Shaping a nanobody against ACP phosphodiesterase

An arginine sits among the helices of ACP phosphodiesterase from Bacteroidota, close to a pair of tryptophans. It offers a binder both a charged tip to pair with and a long carbon stem to lean on, and it is part of the site addressed here by a nanobody of 118 residues. All structures and binding outcomes below are computed predictions, and none has been measured.

The target sequence is: MNYLSHIYLSGDNEDIILGNFLGDYVKGHLSKLHDTSYNKDIILGIALHRQIDAFTDQHPIVKQSMSRIRHRYHKFSGIVIDMFYDHIFAKNFHHFSAIELENFSANFYQILQKREDDLPAALDRMIISMTSRDWLTNYANLEGLKWSLKGISSRLKYESDIENATEILTAQYQEFEDDFFQFFPEIQAHCQKFIENPVF

The starting nanobody is: QWQLVESGGGLVQAGGSLRLSCTASGFTVSTYNMGWYRQTAGNEREWVAFIGINGRAVYADSVKGRFTISRDNAKNTVYLQMNSLKPEDTAVYYCAADEYFSYDVGHWGQGTPVTVSS

Co-folded model of the target and the binder:
């Protein structure tokens, strides 16, 4: 799963949200993060990010979704399914939150702006692009999904054509949506347990 | 049809200033995230400055406090004001427009050379 689901699964603690957002940037063993300026809740957010990725990558339902596209996207299947799930989540956001998706996205962007001194400068361009083009809200429509996939494709070493995966999504939309709705309650419960009883 | 044209490069002494311009045709700069990059021979292009649709600007550490990116929507033009120039700023400078949910890939201009003499 990608940014929108990760931020939602972090709950409402700003430091956990920031840690989860930083999860792809911060490398290395969690035990070495005690030597950084990151507080306990930011480190928890980084650990949560890794929990989400590990739980998602091994999950039978996610593997089923990947199998629907593996014939075309092979090693990129995981990246594509991550974005399909964020699209389906965004489109159905009213099932998961009383807050409108646009307001949820705007609240997150305000956290990034407020906390910019706590964020690595290497992320500045991505944060400007994300907030100025409202990436998270636009995950809810197919055009935004295609733009997101094109952005990811532009950063890959090899030509991937993943921006055209929206064609497979639309052809099998119900199957991917059913997979997501079976999967998401399990990852949600997993994240709640991890946050309530962290071991790191 | 999409075109970015850089201008304003040249030879300047260390400590001097230059203003680079990037004029767009075929699209409107106000609806794109815009950036400046530079390249020396044998090296990859290096990001220099970036300005978002919302007007927020960010800079590489090597130019922070010396360079300013700005946008003039009426002229469909992006500028790079380069002050306190150093010999290590010598490069070909490229303008880029970011079209989709990206921040490293854009539509490129041909570049304008800048030489800073010691």
């Amino acid at each position: 799963m990608n940014y929108l689901s990760h931020i939602y699964l972090s709950g409402d603690n700003e430091d956990i949200i920031l840690g989860n957002f930083l999860g792809d940037y911060v490398k290395g063993h969690l035990s070495k993060l005690h030597d950084t300026s990151y507080n306990k809740d930011i480190i928890l957010g980084i650990a949560l990010h890794r929990q989400i990725d590990a739980f998602t990558d091994q999950h039978p339902i996610v593997k089923q979704s990947m199998s629907r596209i593996r014939h075309r996207y092979h090693k990129f299947s995981g990246i594509v399914i991550d974005m399909f799930y964020d699209h389906i989540f965004a489109k159905n956001f009213h099932h998961f939150s009383a807050i409108e998706l646009e307001n949820f996205s705007a609240n997150f962007y305000q956290i990034l702006q407020k906390r910019e001194d706590d964020l690595p400068a290497a992320l500045d361009r991505m944060i400007i692009s994300m907030t100025s083009r409202d990436w998270l809200t636009n995950y809810a429509n197919l055009e935004g999904l295609k733009w997101s996939l094109k952005g990811i494709s532009s950063r890959l070493k090899y030509e991937s054509d993943i921006e055209n995966a929206t064609e497979i999504l639309t052809a099998q939309y119900q199957e991917f949506e059913d997979d997501f709705f079976q999967f998401f309650p399990e990852i949600q419960a997993h994240c709640q347990k991890f946050i309530e009883n962290p071991v790191f | 049809q999409w075109q970015l044209v850089e201008s304003g490069g040249g030879l300047v002494q260390a400590g001097g200033s230059l203003r680079l311009s990037c004029t767009a045709s075929g699209f409107t700069v106000s609806t794109y995230n815009m950036g400046w990059y530079r390249q020396t021979a044998g090296n990859e292009r290096e990001w220099v400055a970036f300005i978002g649709i919302n007007g927020r600007a960010v800079y590489a550490d090597s130019v922070k406090g010396r360079f300013t990116i700005s946008r003039d929507n009426a002229k469909n033009t992006v500028y790079l004001q380069m002050n306190s120039l150093k010999p290590e700023d010598t490069a070909v400078y490229y303008c880029a427009a970011d079209e989709y949910f990206s921040y490293d890939v854009g539509h490129w201009g041909q570049g304008t050379p800048v030489t800073v003499s010691s």

Residues are numbered sequentially along each chain, without an antibody numbering scheme, which makes that arginine the target's Arg133. In the starting model, the binder's third binding loop, CDR3, places Phe101 against Arg133, Trp135 and Trp147, and Tyr103 against Arg125, Met126 and Arg155. CDR1 hydrogen bonds to the target's Ser132 and Arg133, while CDR2 covers its Ile128. A script makes each candidate from the running best, initially this design.

What does Arg56Thr/Tyr103Arg do to predicted binding? It leaves it about the same, so the starting design stays. In CDR2, Thr56 still touches the target's Ile128 but gives up the salt bridge to Glu116. In CDR3, Arg103 keeps the backbone hydrogen bond to the target's Arg125 and the contact with Met126, while bringing its positive charge near Arg155. Elsewhere, the binder's Asp98 gains a salt bridge to Arg133, so gains and losses may be cancelling.

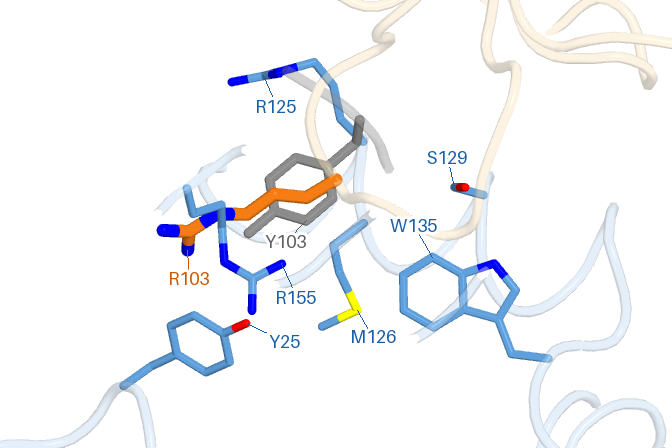
Tyr103Arg, with the old side chain in gray, the new one in orange, and target residues including Arg125, Met126 and Arg155 in blue. Throughout, dashed lines are the polar contacts of just the one model drawn; the discussion ignores those that don't recur across predictions.

Will the target be held less tightly after Arg56Asn/Phe101Trp? No, the predicted hold is about equal, and neither change is kept. Asn56 loses the bridge to the target's Glu116 and only grazes Ile128. Trp101 meets the same target residues as the phenylalanine did, including Trp135, Gly144 and Trp147. This pocket appears to have room for a larger ring, and the Glu116 bridge again looks dispensable.

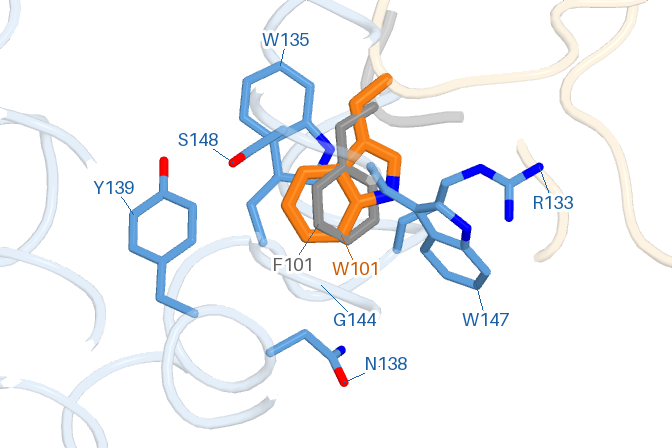
Phe101Trp among the target's Arg133, Trp135, Asn138 and Trp147.

Is Val58Ala predicted to bind the target more strongly? Yes, and it becomes the running best. The CDR2 valine lay against the target's Asp124 and Ile128, whereas alanine reaches only Asp124. The binder's Ser102 also loses a hydrogen bond to the target's Ser154. A smaller side chain might let the loop settle more comfortably, but the contacts show only losses and do not explain the gain.

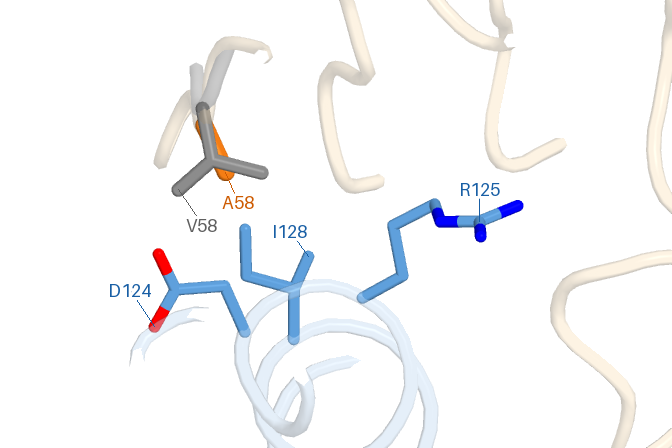
Val58Ala beside the target's Asp124, Arg125 and Ile128.

Does Tyr32His/Tyr100Gly/Val105Ile help, hurt or make no difference? It helps predicted binding, and all three changes are carried forward. In CDR3, Tyr100 rested on the target's Lys150, while Gly100 instead makes a backbone hydrogen bond to Arg133. The binder's Asp98 trades its backbone bond to Arg133 for a salt bridge, and Glu99 comes to lie on the target's Trp147, although Ser102 and Tyr103 lose backbone bonds of their own.

Glycine's flexibility may let the loop fit around the arginine. Still, the credit cannot be assigned to one change, even though His32 in CDR1 just brushes Arg133 and Ile105 in CDR3 touches the target's Ser154, much as their predecessors did.

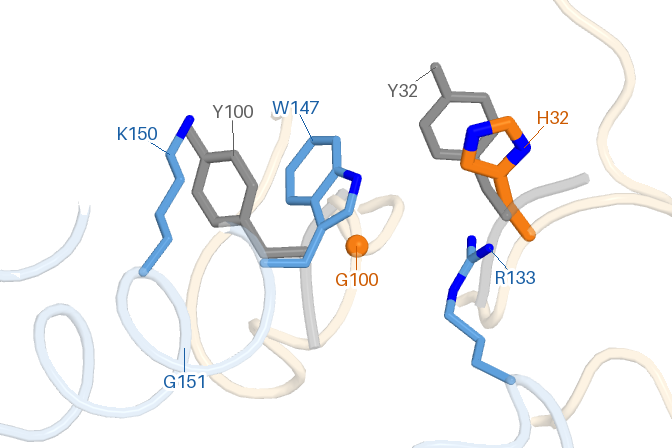
Tyr100Gly and Tyr32His with the target's Arg133, Trp147 and Lys150.

If only improvements are worth keeping, does Asn33Asp qualify? It does not: predicted binding falls sharply, and Asn33 stays. This CDR1 asparagine hydrogen bonded to the target's Ser132. Aspartate bonds to Ser129 instead and forms a salt bridge with Arg133, but the binder's Asp98 and Gly100 both lose their links to that arginine. The new acid probably competes with CDR3 for the same partner, a reminder that adding a salt bridge can dismantle a better arrangement.

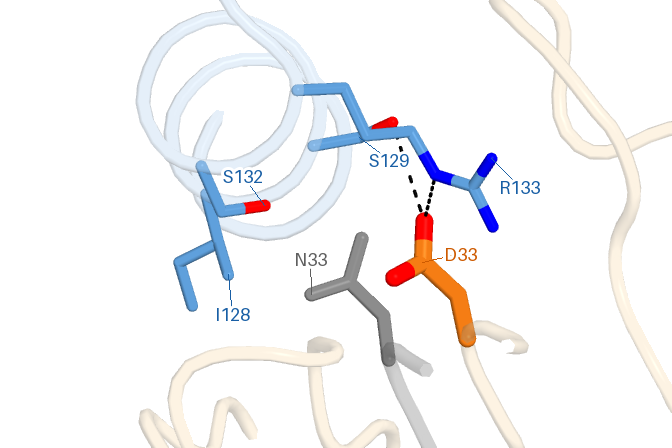
Asn33Asp near the target's Ser129, Ser132 and Arg133.

What is the consequence of Phe101Tyr/Tyr103Met? Predicted binding weakens, and the pair is dropped. Tyr101 keeps most of the pocket but loses contact with the target's Asn138 and a backbone bond to Arg155. Tyr103 had spread across the target's Arg125, Met126, Ser129, Trp135 and Arg155, whereas Met103 finds no lasting partner. Losing that broad contact is a plausible cause, though the added hydroxyl at position 101 could also contribute.

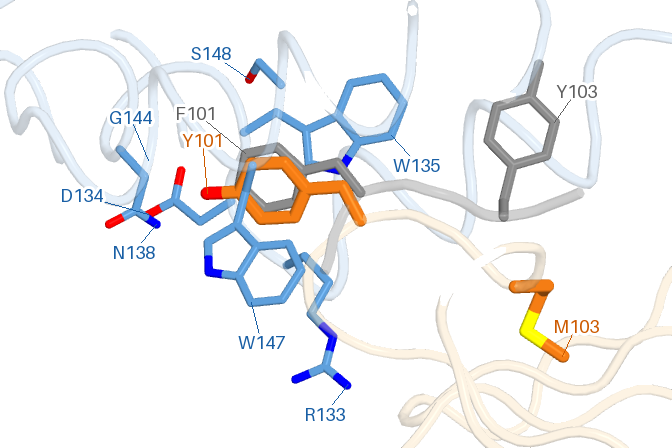
Phe101Tyr and Tyr103Met with target residues including Arg133, Trp135 and Trp147.

Will Tyr103Asn loosen the hold on the target? Yes, the predicted loss is large, so the tyrosine remains. The short, polar asparagine only skims the target's Met126, Ser129 and Trp135, and no longer reaches Arg125 or Arg155. Because this change comes alone, it shows that position 103 matters in the model. It probably needs a side chain large enough to span this patch.

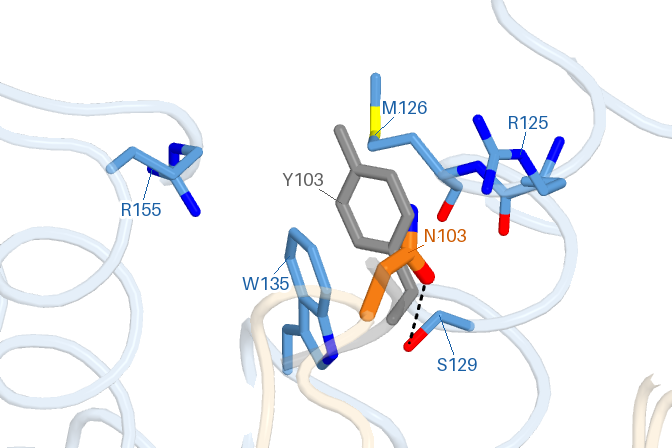
Tyr103Asn facing the target's Arg125, Met126, Ser129, Trp135 and Arg155.

Is Arg56Tyr/Phe101Ile expected to bind more strongly? No, it is predicted to bind more weakly and is set aside. Tyr56 exchanges the bridge to the target's Glu116 for a hydrogen bond to Gln113 and stays on Ile128. Ile101 still meets the target's Trp135, Gly144 and Trp147 but loses Arg133, Asn138 and Ser148. A short, branched side chain may fill the pocket poorly, although its effect cannot be separated from that of Tyr56.

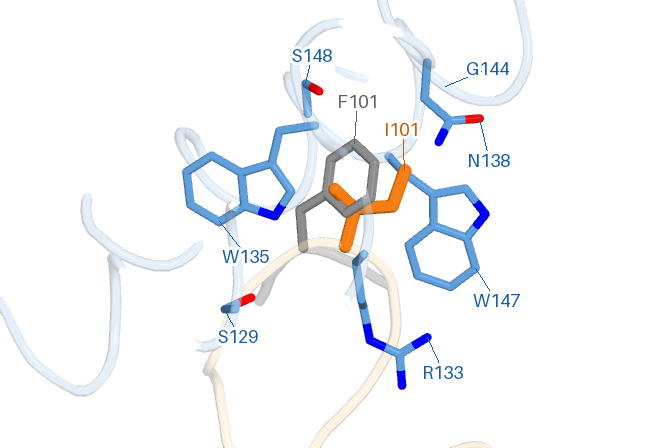
Phe101Ile amid the target's Arg133, Trp135, Gly144 and Trp147.

Is Asn33Asp/Ala57Tyr/Tyr103Leu helpful, harmful or neutral? It is very harmful to predicted binding, and none of it is kept. Asp33 retains the bond to the target's Ser132 this time, yet once more it pairs with Arg133 while the binder's Asp98 loses its bridge. Leu103 covers much of the tyrosine's patch but misses the target's Arg155, and position 57 in CDR2 hardly touches Ile128 before or after. Asp33 is the leading suspect, given its effect alone.

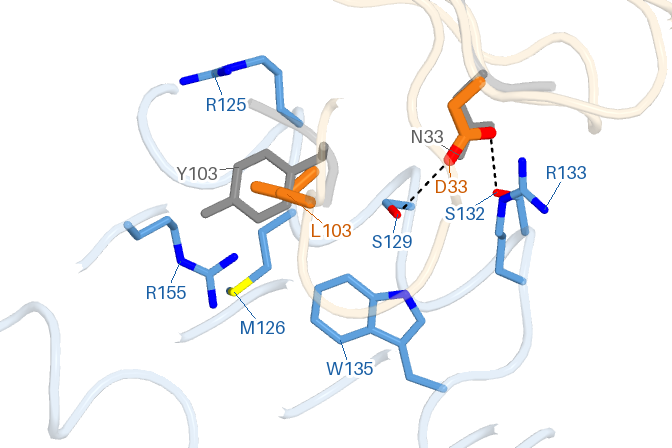
Tyr103Leu and Asn33Asp with target residues including Arg125, Met126, Ser132 and Arg133.

Does Glu99Val earn a place by improving binding? No, predicted binding is flat, so Glu99 stays. Valine preserves this CDR3 position's contact with the target's Trp147 but cannot form the salt bridge to Lys150. That bridge seems to add little, as is common when water competes for both charges.

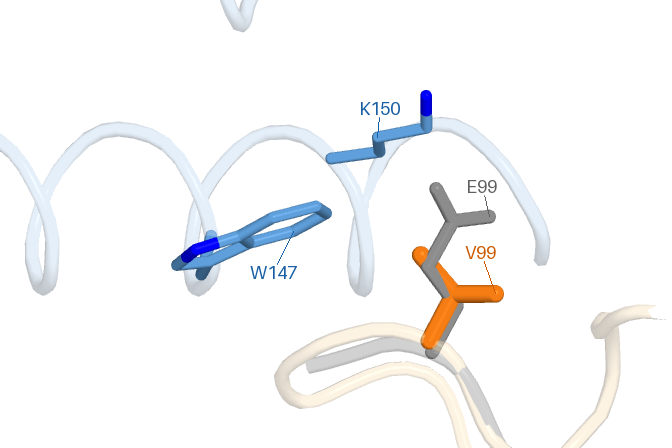
Glu99Val next to the target's Trp147 and Lys150.

How does Phe101Met affect binding? The prediction is about unchanged, and the running best keeps phenylalanine. Methionine lies against the target's Trp135, Asn138, Gly144 and Trp147 and makes a backbone bond to Trp135, while letting go of Arg133, Ser148 and Arg155. An aromatic ring is apparently optional here, perhaps because a flexible hydrophobic chain can mould itself to the tryptophans.

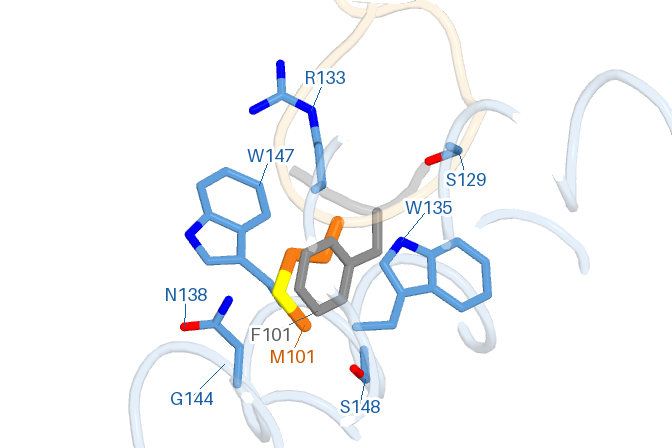
Phe101Met among the target's Trp135, Asn138, Gly144 and Trp147.

Will the target be bound less tightly after Phe101Trp/Tyr103Met/Ile105Val? Yes, according to the prediction, and the candidate is discarded. Trp101 occupies the usual pocket and extends to the target's Glu143. Met103 touches the target's Arg125, Met126 and Trp135 but not Ser129 or Arg155, and Val105 slips away from Ser154. Tryptophan was tolerated earlier, while both candidates with Met103 fare worse, which points toward the methionine without isolating it.

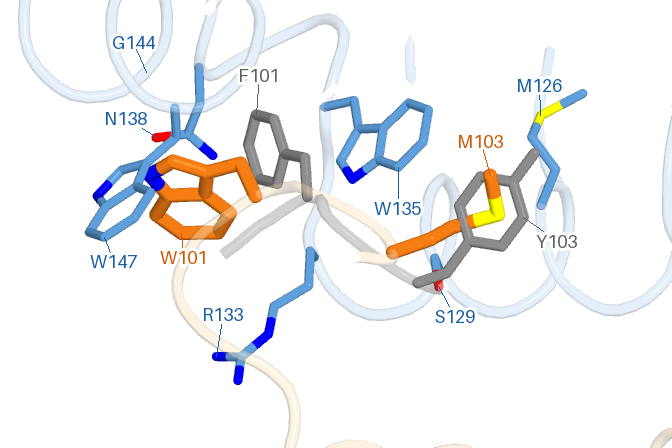
Phe101Trp and Tyr103Met with target residues including Met126, Trp135 and Trp147.

Is Thr31Asp/Ile105Val predicted to strengthen binding? Yes, and it becomes the running best, returning position 105 to its original valine. Asp31 in CDR1 keeps the backbone hydrogen bond that threonine made to the target's Arg133. Val105 touches the target's Ser154 as isoleucine did, and the binder's Ser102 loses a bond to that serine which has come and gone between models. These contacts do not explain the improvement. Extra negative charge may suit an arginine-rich site, but neither change is tested alone.

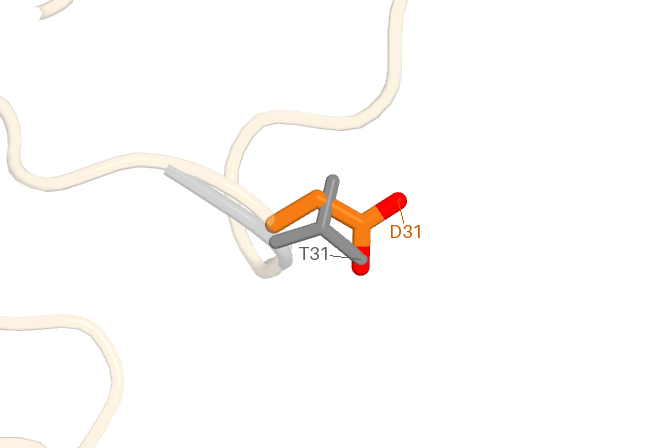
Thr31Asp on the binder, with no target residue close enough to be drawn.

Does Gly106Leu help, hurt or neither? It is neutral in the prediction and is not adopted. Neither glycine nor leucine makes a persistent contact with the target from this CDR3 position. Nearby contacts shuffle, with the binder's Asp104 gaining a salt bridge to Arg155 and its Glu99 losing the one to Lys150, to no clear net effect.

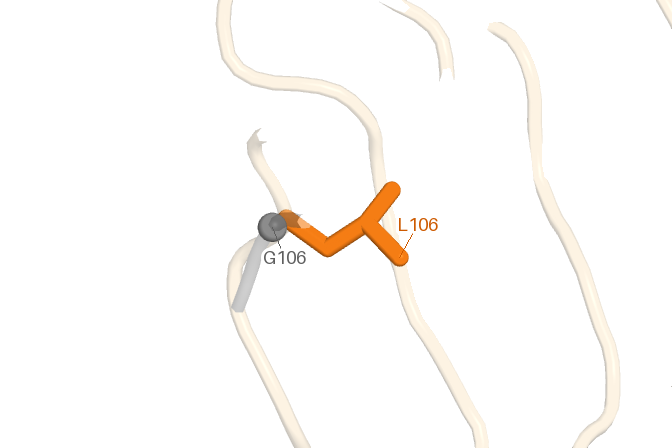
Gly106Leu on the binder, with no target residue within drawing range.

Does Phe50Tyr/Asp98Glu qualify as an improvement? No, predicted binding goes down, and the running best stands. Tyr50 in CDR2 covers the target's Arg125 and Ile128 just as phenylalanine did. Glu98 hydrogen bonds to the target's Ser129 instead of bridging to Arg133, and the binder's Gly100 loses its bond to that arginine too. Glutamate has the same charge as aspartate but is one carbon longer, which may spoil the geometry, though Tyr50 could share the blame.

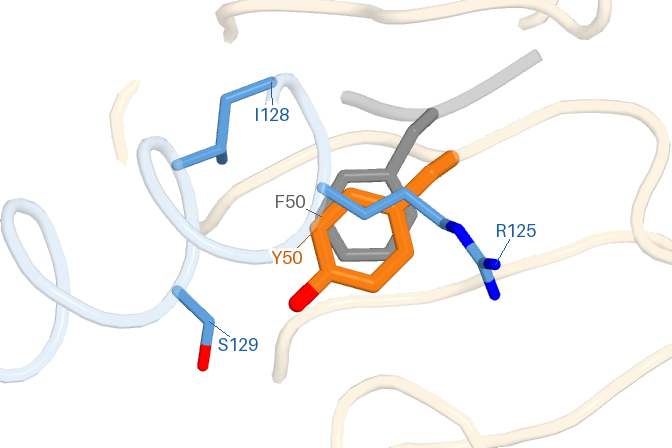
Phe50Tyr beside the target's Arg125, Ile128 and Ser129.

The best design overall carries Thr31Asp/Tyr32His/Val58Ala/Tyr100Gly. It is predicted to bind far better than the start, and its interface is modelled with confidence.

Its sequence is: QWQLVESGGGLVQAGGSLRLSCTASGFTVSDHNMGWYRQTAGNEREWVAFIGINGRAAYADSVKGRFTISRDNAKNTVYLQMNSLKPEDTAVYYCAADEGFSYDVGHWGQGTPVTVSS

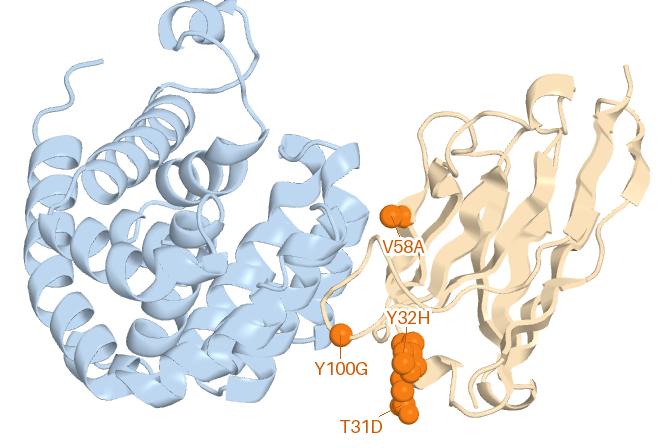
The whole final complex, with the target in pale blue, the binder in pale orange, and side chains that differ from the start as orange spheres.

The predictions favor a binder organized around the target's Arg133, with a salt bridge from Asp98, backbone hydrogen bonds from Asp31 and Gly100, and a neutral Asn33 bonding to the neighboring Ser132. Every candidate that breaks the Asp98 bridge once it is established fares worse. Aspartate at position 33 is therefore one to avoid, and glutamate at 98 is suspect.

They also favor substantial side chains at binder positions 101 and 103. The pocket by the target's Trp135 and Trp147 accepts phenylalanine, methionine and apparently tryptophan at 101, while isoleucine and tyrosine appear only in combinations predicted to be weaker. At 103, tyrosine is the best-supported choice for the patch around the target's Met126. The long arginine is tolerated in one pairing, methionine and leucine are doubtful, and asparagine is costly.

Around this core, the predictions prefer alanine to valine at binder position 58, with Phe50 retained over the target's Arg125 and Ile128. The salt bridges from the binder's Arg56 and Glu99 appear optional, and extra bulk at position 106 brings no predicted benefit.